Target, an EndoU domain-containing protein from Bacillus cereus: MRRNRLIGFELEIKVLQVCEVNPENGVYRAKVKVGDQVKGAPSTFFPNDWSRTEVLKAIEEAYGNARFQAGSSNAYIGVTSNGMKIRMFLTPNRKIILAFPIYKR

Starting nanobody, numbered sequentially rather than by an antibody scheme: EVQLVESGGGLVQAGGSLGLSCSASGLTISTYSFGWYRQAPGKQREFVARITRDGDIMYADTVKGRFTISRDNAKNTVYLQMNSLKPEDTAVYYCSSSKPITPYYWGQGTLVTVSS

A model of the two together, with the target as the first chain:
Amino acid sequence: MRRNRLIGFELEIKVLQVCEVNPENGVYRAKVKVGDQVKGAPSTFFPNDWSRTEVLKAIEEAYGNARFQAGSSNAYIGVTSNGMKIRMFLTPNRKIILAFPIYKR
Amino acid sequence: EVQLVESGGGLVQAGGSLGLSCSASGLTISTYSFGWYRQAPGKQREFVARITRDGDIMYADTVKGRFTISRDNAKNTVYLQMNSLKPEDTAVYYCSSSKPITPYYWGQGTLVTVSS
């Protein structure tokens, strides 16, 4: 059983089916089960060969150039040096609440 | 200079099997993750299989149970065994390699044609 948690909670996430993997950067979409519940839509994940430290480094890199997403209340998009787009949700004082990669071809 | 060279492509009947190889030079495969992708004419390159440097394996749902990815570190080679082939598996197959955060290396591709 594979855990794919980013920050701050203890729910067990199991990948049931890999739907797509971005050939440029390894970001993937997969159907998942959270606890006992099959999630209705696929989730997006950082590449499966990245450590927690590598994920946090990528988030930090994207944060350095993040720009507000028009139409949102607190979403920002930044880009890593190798082109990975990361959506981040920030507090008013710019602390990161949640971040995940954007699957886009 | 890093170079990935795919081989083993060809013409095969539906229901048949074919083994692909990806020979690597300029890198030691044990420290890289590897993937197989394929591209049919007029379509985007799509994921087939991936094996991480730590040995974790992923397959696309469309090939799971039919295809097997593996590596042989002594031969510096990654493999894709394809069984129960279908016409929709027809594509140019590409080997790729990566480390976290770095750009991917790509081979030139090998054509697989599956006839009905």

All structures and changes in binding described here are predicted, not measured.

The Arg53Lys + Ser98Pro variant looks like a large step backward in predicted binding. In the starting design, CDR2 Arg53 forms a salt bridge with target Glu54, and CDR3 Ser98 only grazes target Asp49. Lysine keeps the charge with less reach, while proline restricts the backbone and could reshape CDR3. The variant has no reliable pose, so neither effect can be confirmed. The starting design remains the baseline.

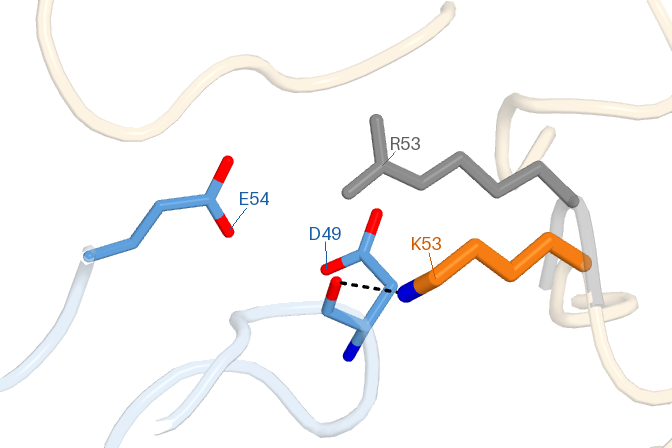
Arg53Lys near target Asp49 and Glu54, with the old side chain in gray, the new one in orange and target residues in blue. These views use one predicted model apiece and draw its polar contacts as dashes; a bond that most other predictions lack is treated as absent in the text.

There is reason to expect that Ser33Val + Arg53Glu weakens binding to the target. CDR1 Ser33 packs against target Asp49 and hydrogen-bonds to it, which the valine side chain cannot do. Glutamate at position 53 would bring a negative charge toward target Glu54. Both are plausible penalties, but the docking is too uncertain to show them, and the baseline stands.

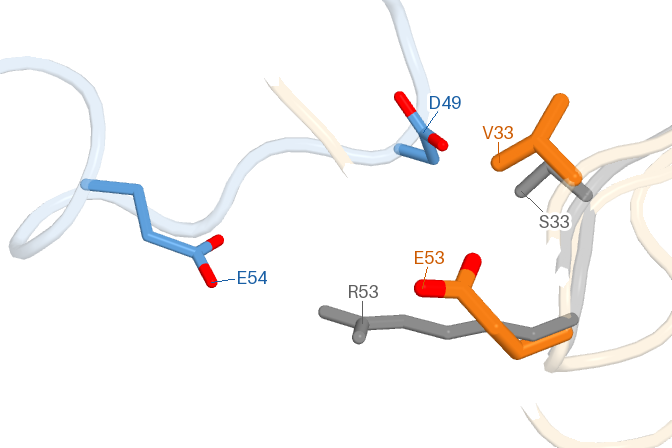
Ser33Val + Arg53Glu laid onto the baseline pose, with target Asp49 and Glu54.

Ser33Lys + Arg50Phe is predicted to destabilize the complex severely. CDR2 Arg50 makes a hydrogen bond to target Asn48 and a salt bridge with target Asp49, and phenylalanine can supply neither. Lys33 might in principle offer Asp49 a replacement charge, but it is much longer than the serine it replaces. No dependable binding mode emerges, and the pair is discarded.

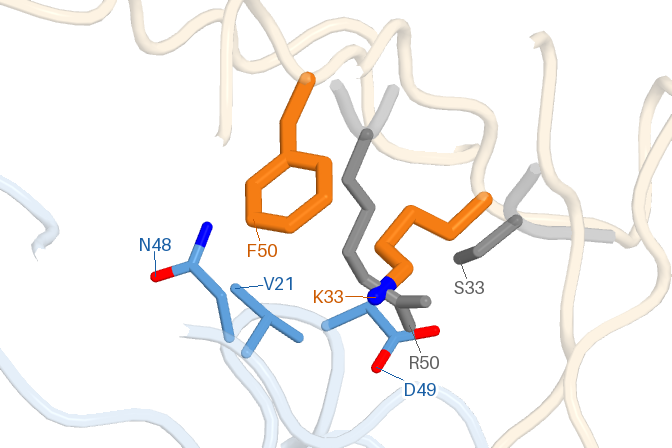
Ser33Lys + Arg50Phe with target Val21, Asn48 and Asp49.

As for Arg53Lys + Ile101Phe, the modelled binder ends up binding better. CDR3 Ile101 lies against target Trp50 and makes a backbone hydrogen bond to target Asn82. Phe101 gives up that bond but spreads across target Trp50, Glu54, Lys57 and Ala58, while Lys53 has no persistent contact. The broader aromatic packing may outweigh the lost salt bridge, although the mutations are not separated. Both enter the baseline. Since Lys53 is tolerated here, Ser98Pro becomes the likelier cause of the first variant's decline.

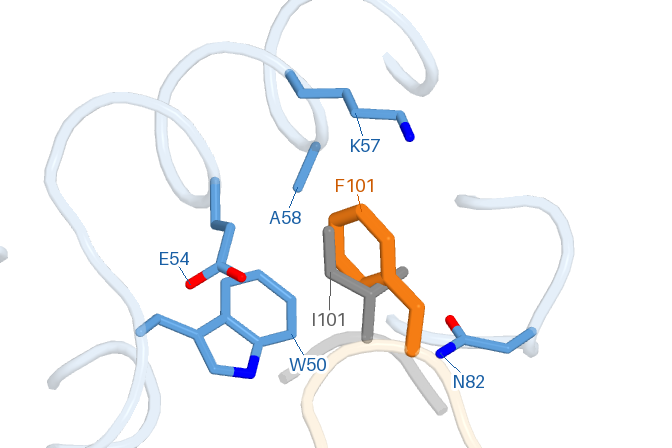
Ile101Phe with target Trp50, Glu54, Lys57, Ala58 and Asn82.

For the Thr52Ile + Tyr104Ser variant, the interface is predicted to bind better. CDR2 Ile52 covers target Asn48 and Asp49 as threonine does, with more nonpolar surface. In CDR3, Tyr104 rests on target Pro23, Glu24 and Asn25 and hydrogen-bonds to the Gly26 backbone, whereas Ser104 bonds to the Pro23 backbone. Framework Tyr37 and Trp106 gain hydrogen bonds to the target's Val21 backbone and Glu24, respectively. Removing the ring may let this target loop settle against the framework. The pair is carried forward, with neither contribution isolated.

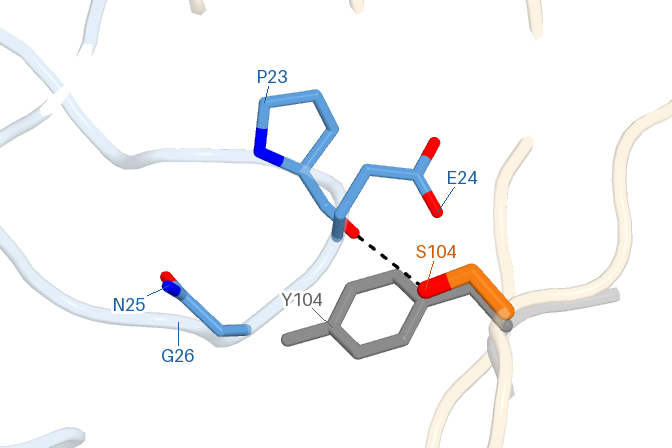
Tyr104Ser with target Pro23, Glu24, Asn25 and Gly26.

The Ile52Val + Ser98Arg mutant looks like a step backward in modelled binding. Val52 still meets target Asn48 and Asp49. Arg98, replacing a serine at the edge of contact, packs against target Asn25 and forms a salt bridge with Asp49. These added contacts do not explain the decline. Valine may pack less fully, or a second arginine may add little at an aspartate already paired with binder Arg50. The baseline is unchanged.

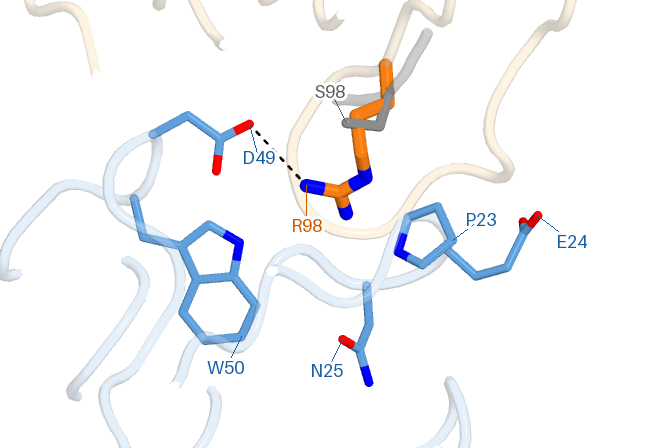
Ser98Arg with target Pro23, Glu24, Asn25, Asp49 and Trp50.

Arg50Val + Pro100Tyr can be expected to make binding much weaker, and it is not retained. Valine removes the binder's salt bridge to target Asp49 and its hydrogen bond to Asn48. CDR3 Pro100 fits against target Trp50 and Glu54, where tyrosine would add bulk and release a backbone constraint. With no credible pose for the variant, either change could be responsible.

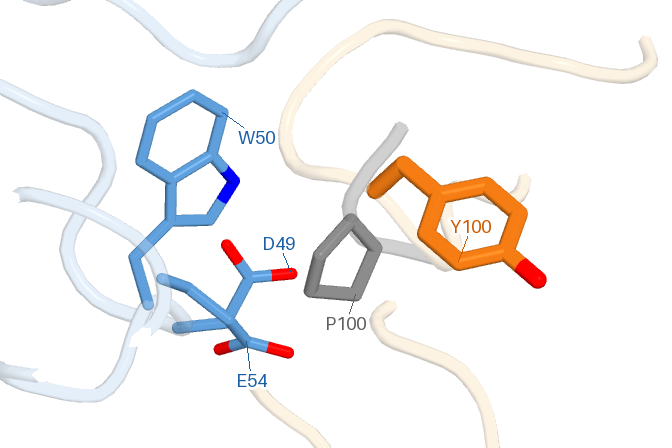
Pro100Tyr in the variant laid onto the baseline pose, with target Asp49, Trp50 and Glu54.

Ile29Phe leaves the computed stability of the complex essentially unchanged. Neither side chain at this CDR1 position makes lasting contact with the target. Elsewhere, binder Met58 gains packing against target Val21, and binder Ser104 gains a hydrogen bond to the target's Glu24 backbone. These additions bring no evident benefit, and the baseline keeps Ile29.

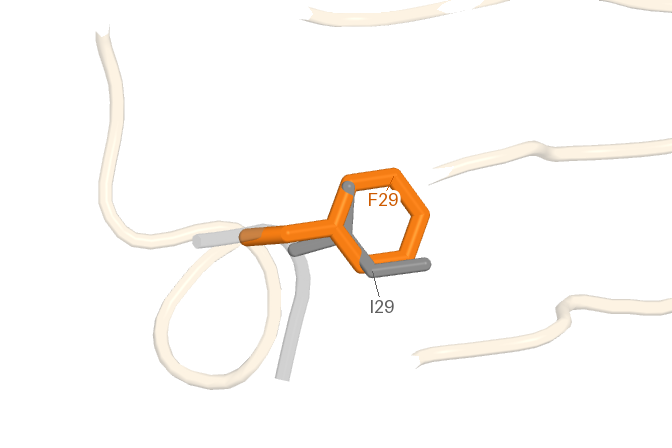
Ile29Phe, with no target residue close enough to be drawn.

With Arg50Tyr + Phe101Val, the binder is predicted to end up binding far worse. Tyrosine can form hydrogen bonds but lacks the charge that pairs Arg50 with target Asp49. Valine is probably too small to span the surface from target Trp50 to Ala58 that Phe101 covers. Two separate contact regions are thus altered at once, the pose is unresolved, and the baseline is kept.

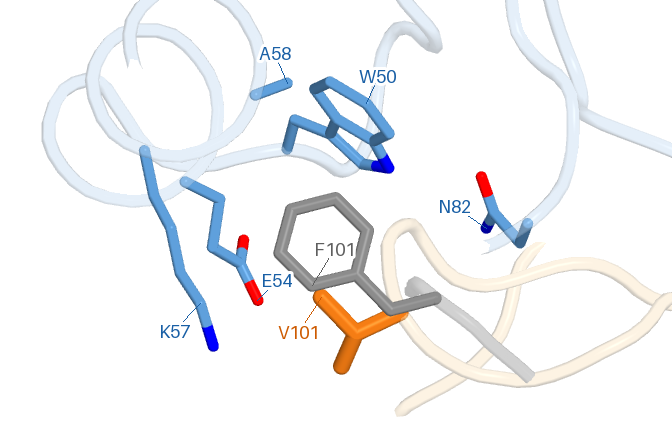
Phe101Val with target Trp50, Glu54, Lys57, Ala58 and Asn82.

For the Ser33His + Pro100Leu variant, the modelled interface binds far worse. Histidine puts a ring where a small hydroxyl meets target Asp49. Leucine preserves nonpolar character beside target Trp50 but loses proline's compactness and rigidity. Crowding or a change in loop shape is conceivable, though no trustworthy pose is available to check. Neither mutation is adopted.

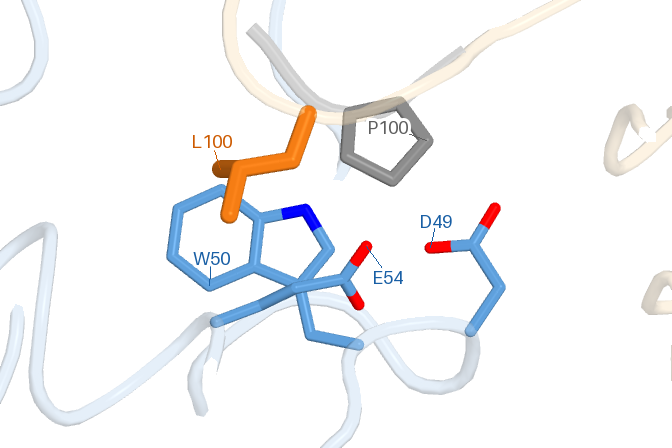
Pro100Leu with target Asp49, Trp50 and Glu54.

The Arg50His + Pro100Lys mutant looks like a major setback for predicted binding. Histidine is shorter than arginine and mostly uncharged at neutral pH, making it an unlikely substitute at target Asp49. Lys100 places a positive charge near target Asp49 and Glu54, but any attraction evidently fails to compensate. The binder cannot be placed with confidence, and the baseline holds.

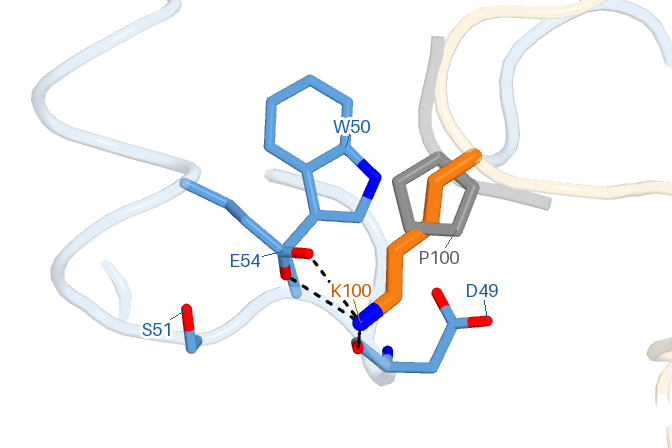
Pro100Lys with target Asp49, Trp50, Ser51 and Glu54.

There is reason to expect weaker binding from Thr102Ile, which is set aside. CDR3 Thr102 only brushes target Asn82, and isoleucine finds no stable partner on the target. The neighboring Phe101 also loses its packing against target Ala58. This single mutation suggests that position 102 acts through the arrangement of the loop, with a bulkier side chain shifting the residue next to it.

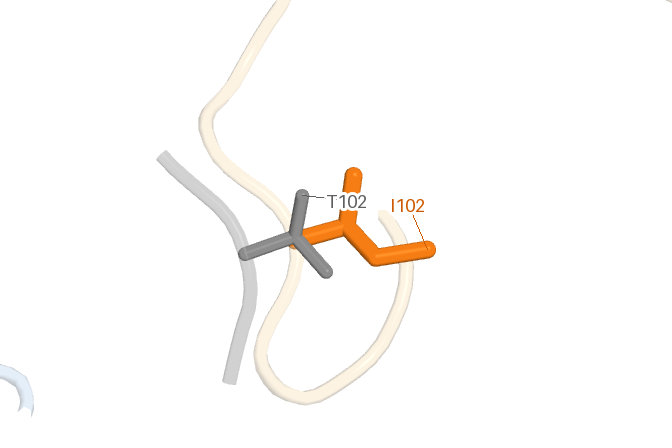
Thr102Ile, with no target residue near enough to be shown.

Ser33Asn + Thr102Pro is computed to destabilize the complex. Asn33 preserves the hydrogen bond and packing at target Asp49, and Pro102 only skims target Glu24 and Asn82. Binder Gln44 and Arg45 gain contacts with target Arg105, and binder Ser98 bonds to Asp49. However, binder Tyr37 loses its bond to target Val21, Ile52 leaves target Asn48, and Phe101 leaves target Trp50. The binder appears to shift, trading central contacts for less useful ones, and the baseline is retained.

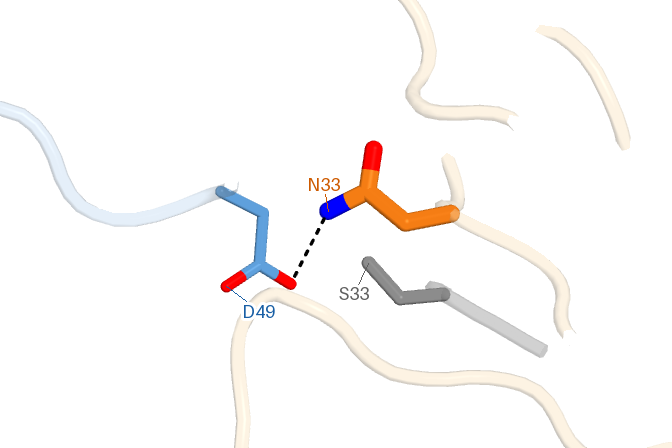
Ser33Asn with target Asp49.

As for Ile29Phe + Ser98Asn, the binder ends up with better predicted binding. Phe29 again stays clear of the target. Whereas Ser98 approaches only target Asp49, Asn98 lightly touches Glu24, Asn25 and Gly26 as well. Binder Ser104 gains the bond to the target's Glu24 backbone also seen with Ile29Phe alone. Because that mutation is neutral on the same baseline, the gain probably comes from Asn98, whose modest, uncharged amide may suit this polar gap. Both join the baseline.

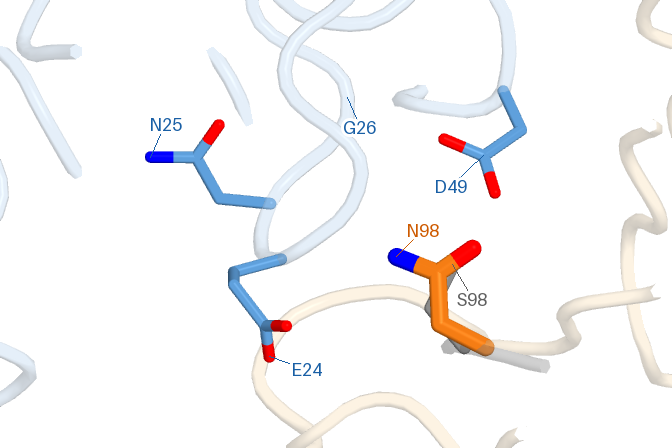
Ser98Asn with target Glu24, Asn25, Gly26 and Asp49.

For Arg50Val + Phe101Tyr, the predicted interface binds far worse, and the baseline stays. Tyrosine keeps the ring that now packs against target Trp50 and Glu54, adding only a hydroxyl. Valine again removes the polar contacts with target Asn48 and Asp49. The loss of Arg50 is the more likely cause, but without a well-defined pose or a single mutant, the effect of Tyr101 remains unknown.

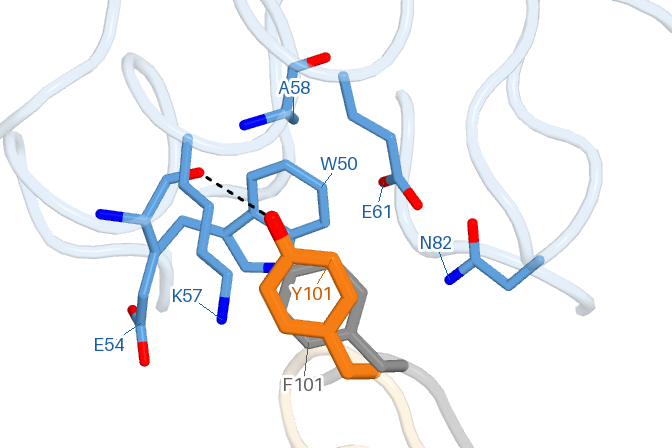
Phe101Tyr with target Trp50, Glu54, Lys57, Ala58, Glu61 and Asn82.

The Ile52Leu + Tyr59Met mutant looks like a large step backward in computed binding and is dropped. Leucine branches differently from the isoleucine that covers target Asn48 and Asp49. CDR2 Tyr59 makes only marginal contact with target Val18, though its ring may help support the binder's own structure. No convincing pose is obtained, and the baseline contacts do not explain so large a loss.

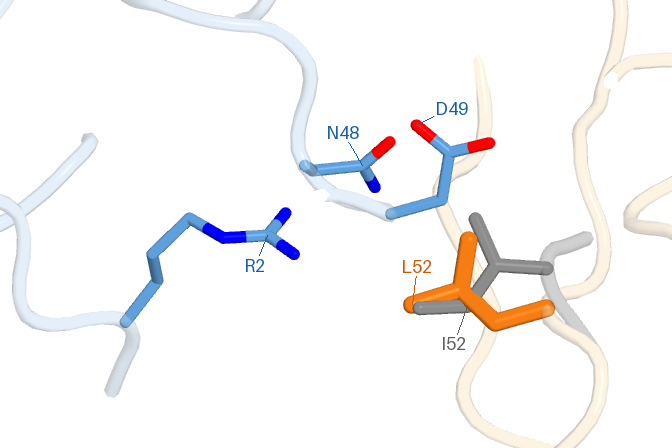
Ile52Leu with target Arg2, Asn48 and Asp49.

Arg50Ser + Tyr59Trp is expected to make binding much weaker. Ser50 has no persistent target contact, so the bonds to target Asn48 and Asp49 disappear, while Trp59 remains as marginal to target Val18 as tyrosine. Binder Tyr37 and Ser104 lose their bonds to the target backbone at Val21 and Pro23, and binder Met58 comes away from Val18. These scattered losses suggest that Arg50 helps position the whole interface, although Trp59 may contribute. The baseline is kept.

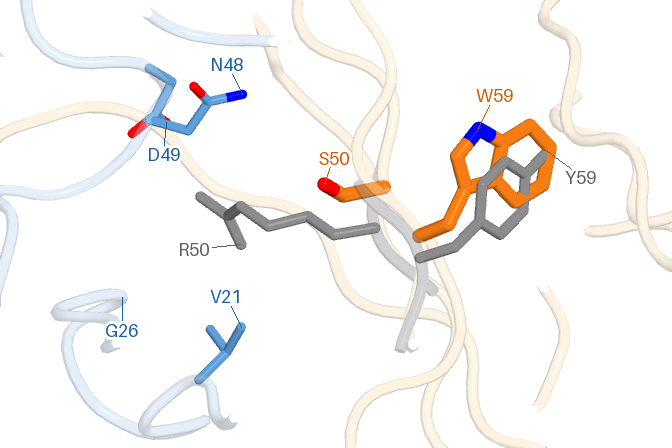
Arg50Ser + Tyr59Trp with target Val21, Gly26, Asn48 and Asp49.

Thr102Gly is predicted to stabilize the complex and becomes the baseline. Thr102 here barely reaches target Glu24, and glycine makes no steady contact. Binder Asn98 now packs against Glu24, while Ser33 loses its packing on target Asp49 and Ser104 loses both hydrogen bonds to the target backbone. The contacts alone do not account for the gain. Glycine may relieve strain in CDR3, consistent with the poorer results for bulky isoleucine and, in a double mutant, rigid proline.

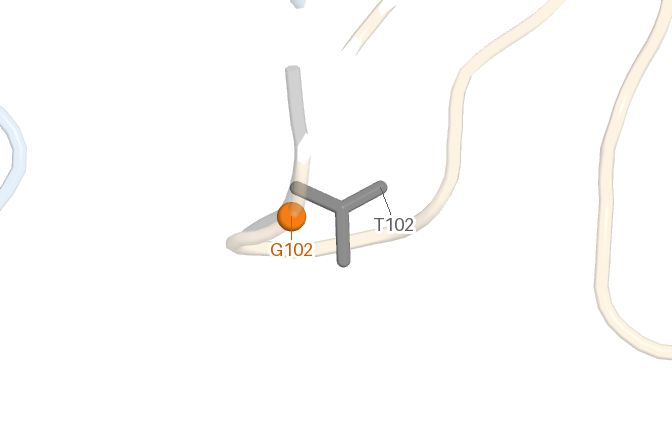
Thr102Gly, with no target residue within drawing range.

The best design carries Ile29Phe + Thr52Ile + Arg53Lys + Ser98Asn + Ile101Phe + Thr102Gly + Tyr104Ser. Its interface is modelled with confidence, and its predicted binding is far better than that of the starting design.

Final nanobody: EVQLVESGGGLVQAGGSLGLSCSASGLTFSTYSFGWYRQAPGKQREFVARIIKDGDIMYADTVKGRFTISRDNAKNTVYLQMNSLKPEDTAVYYCSSNKPFGPSYWGQGTLVTVSS

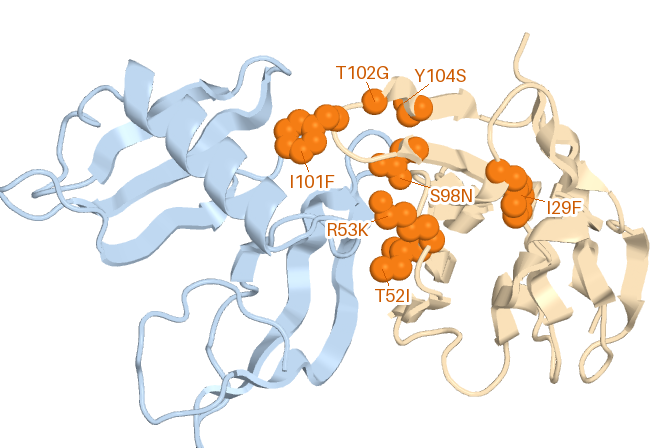
The final complex, with the target in pale blue, the binder in pale orange and side chains that differ from the start as orange spheres.

The predictions favor a binder that engages target Asn48 and Asp49 with a long, positively charged Arg50, a small hydrogen-bonding Ser33 and a nonpolar Ile52. Every variant lacking Arg50 fares far worse, although each carries a second mutation. Target Trp50 and the helix at Glu54 are best covered by compact Pro100 and aromatic Phe101, and a salt bridge from binder position 53 appears dispensable. Along target Val18, Val21 and Pro23, binder Phe47, Met58, Tyr37 and Trp106 supply hydrophobic packing, with Tyr37 also bonding to the Val21 backbone and Asp61 resting against target Gln17. These five positions are not varied.

Beside target Glu24, the predictions favor small, uncharged polar residues at binder positions 98 and 104, with glycine at 102. They argue against replacing Arg50 or Pro100, enlarging Ser33, placing proline or arginine at 98, or adding bulk or rigidity at 102. Of these, only the penalty for bulk at 102 rests on a single mutant.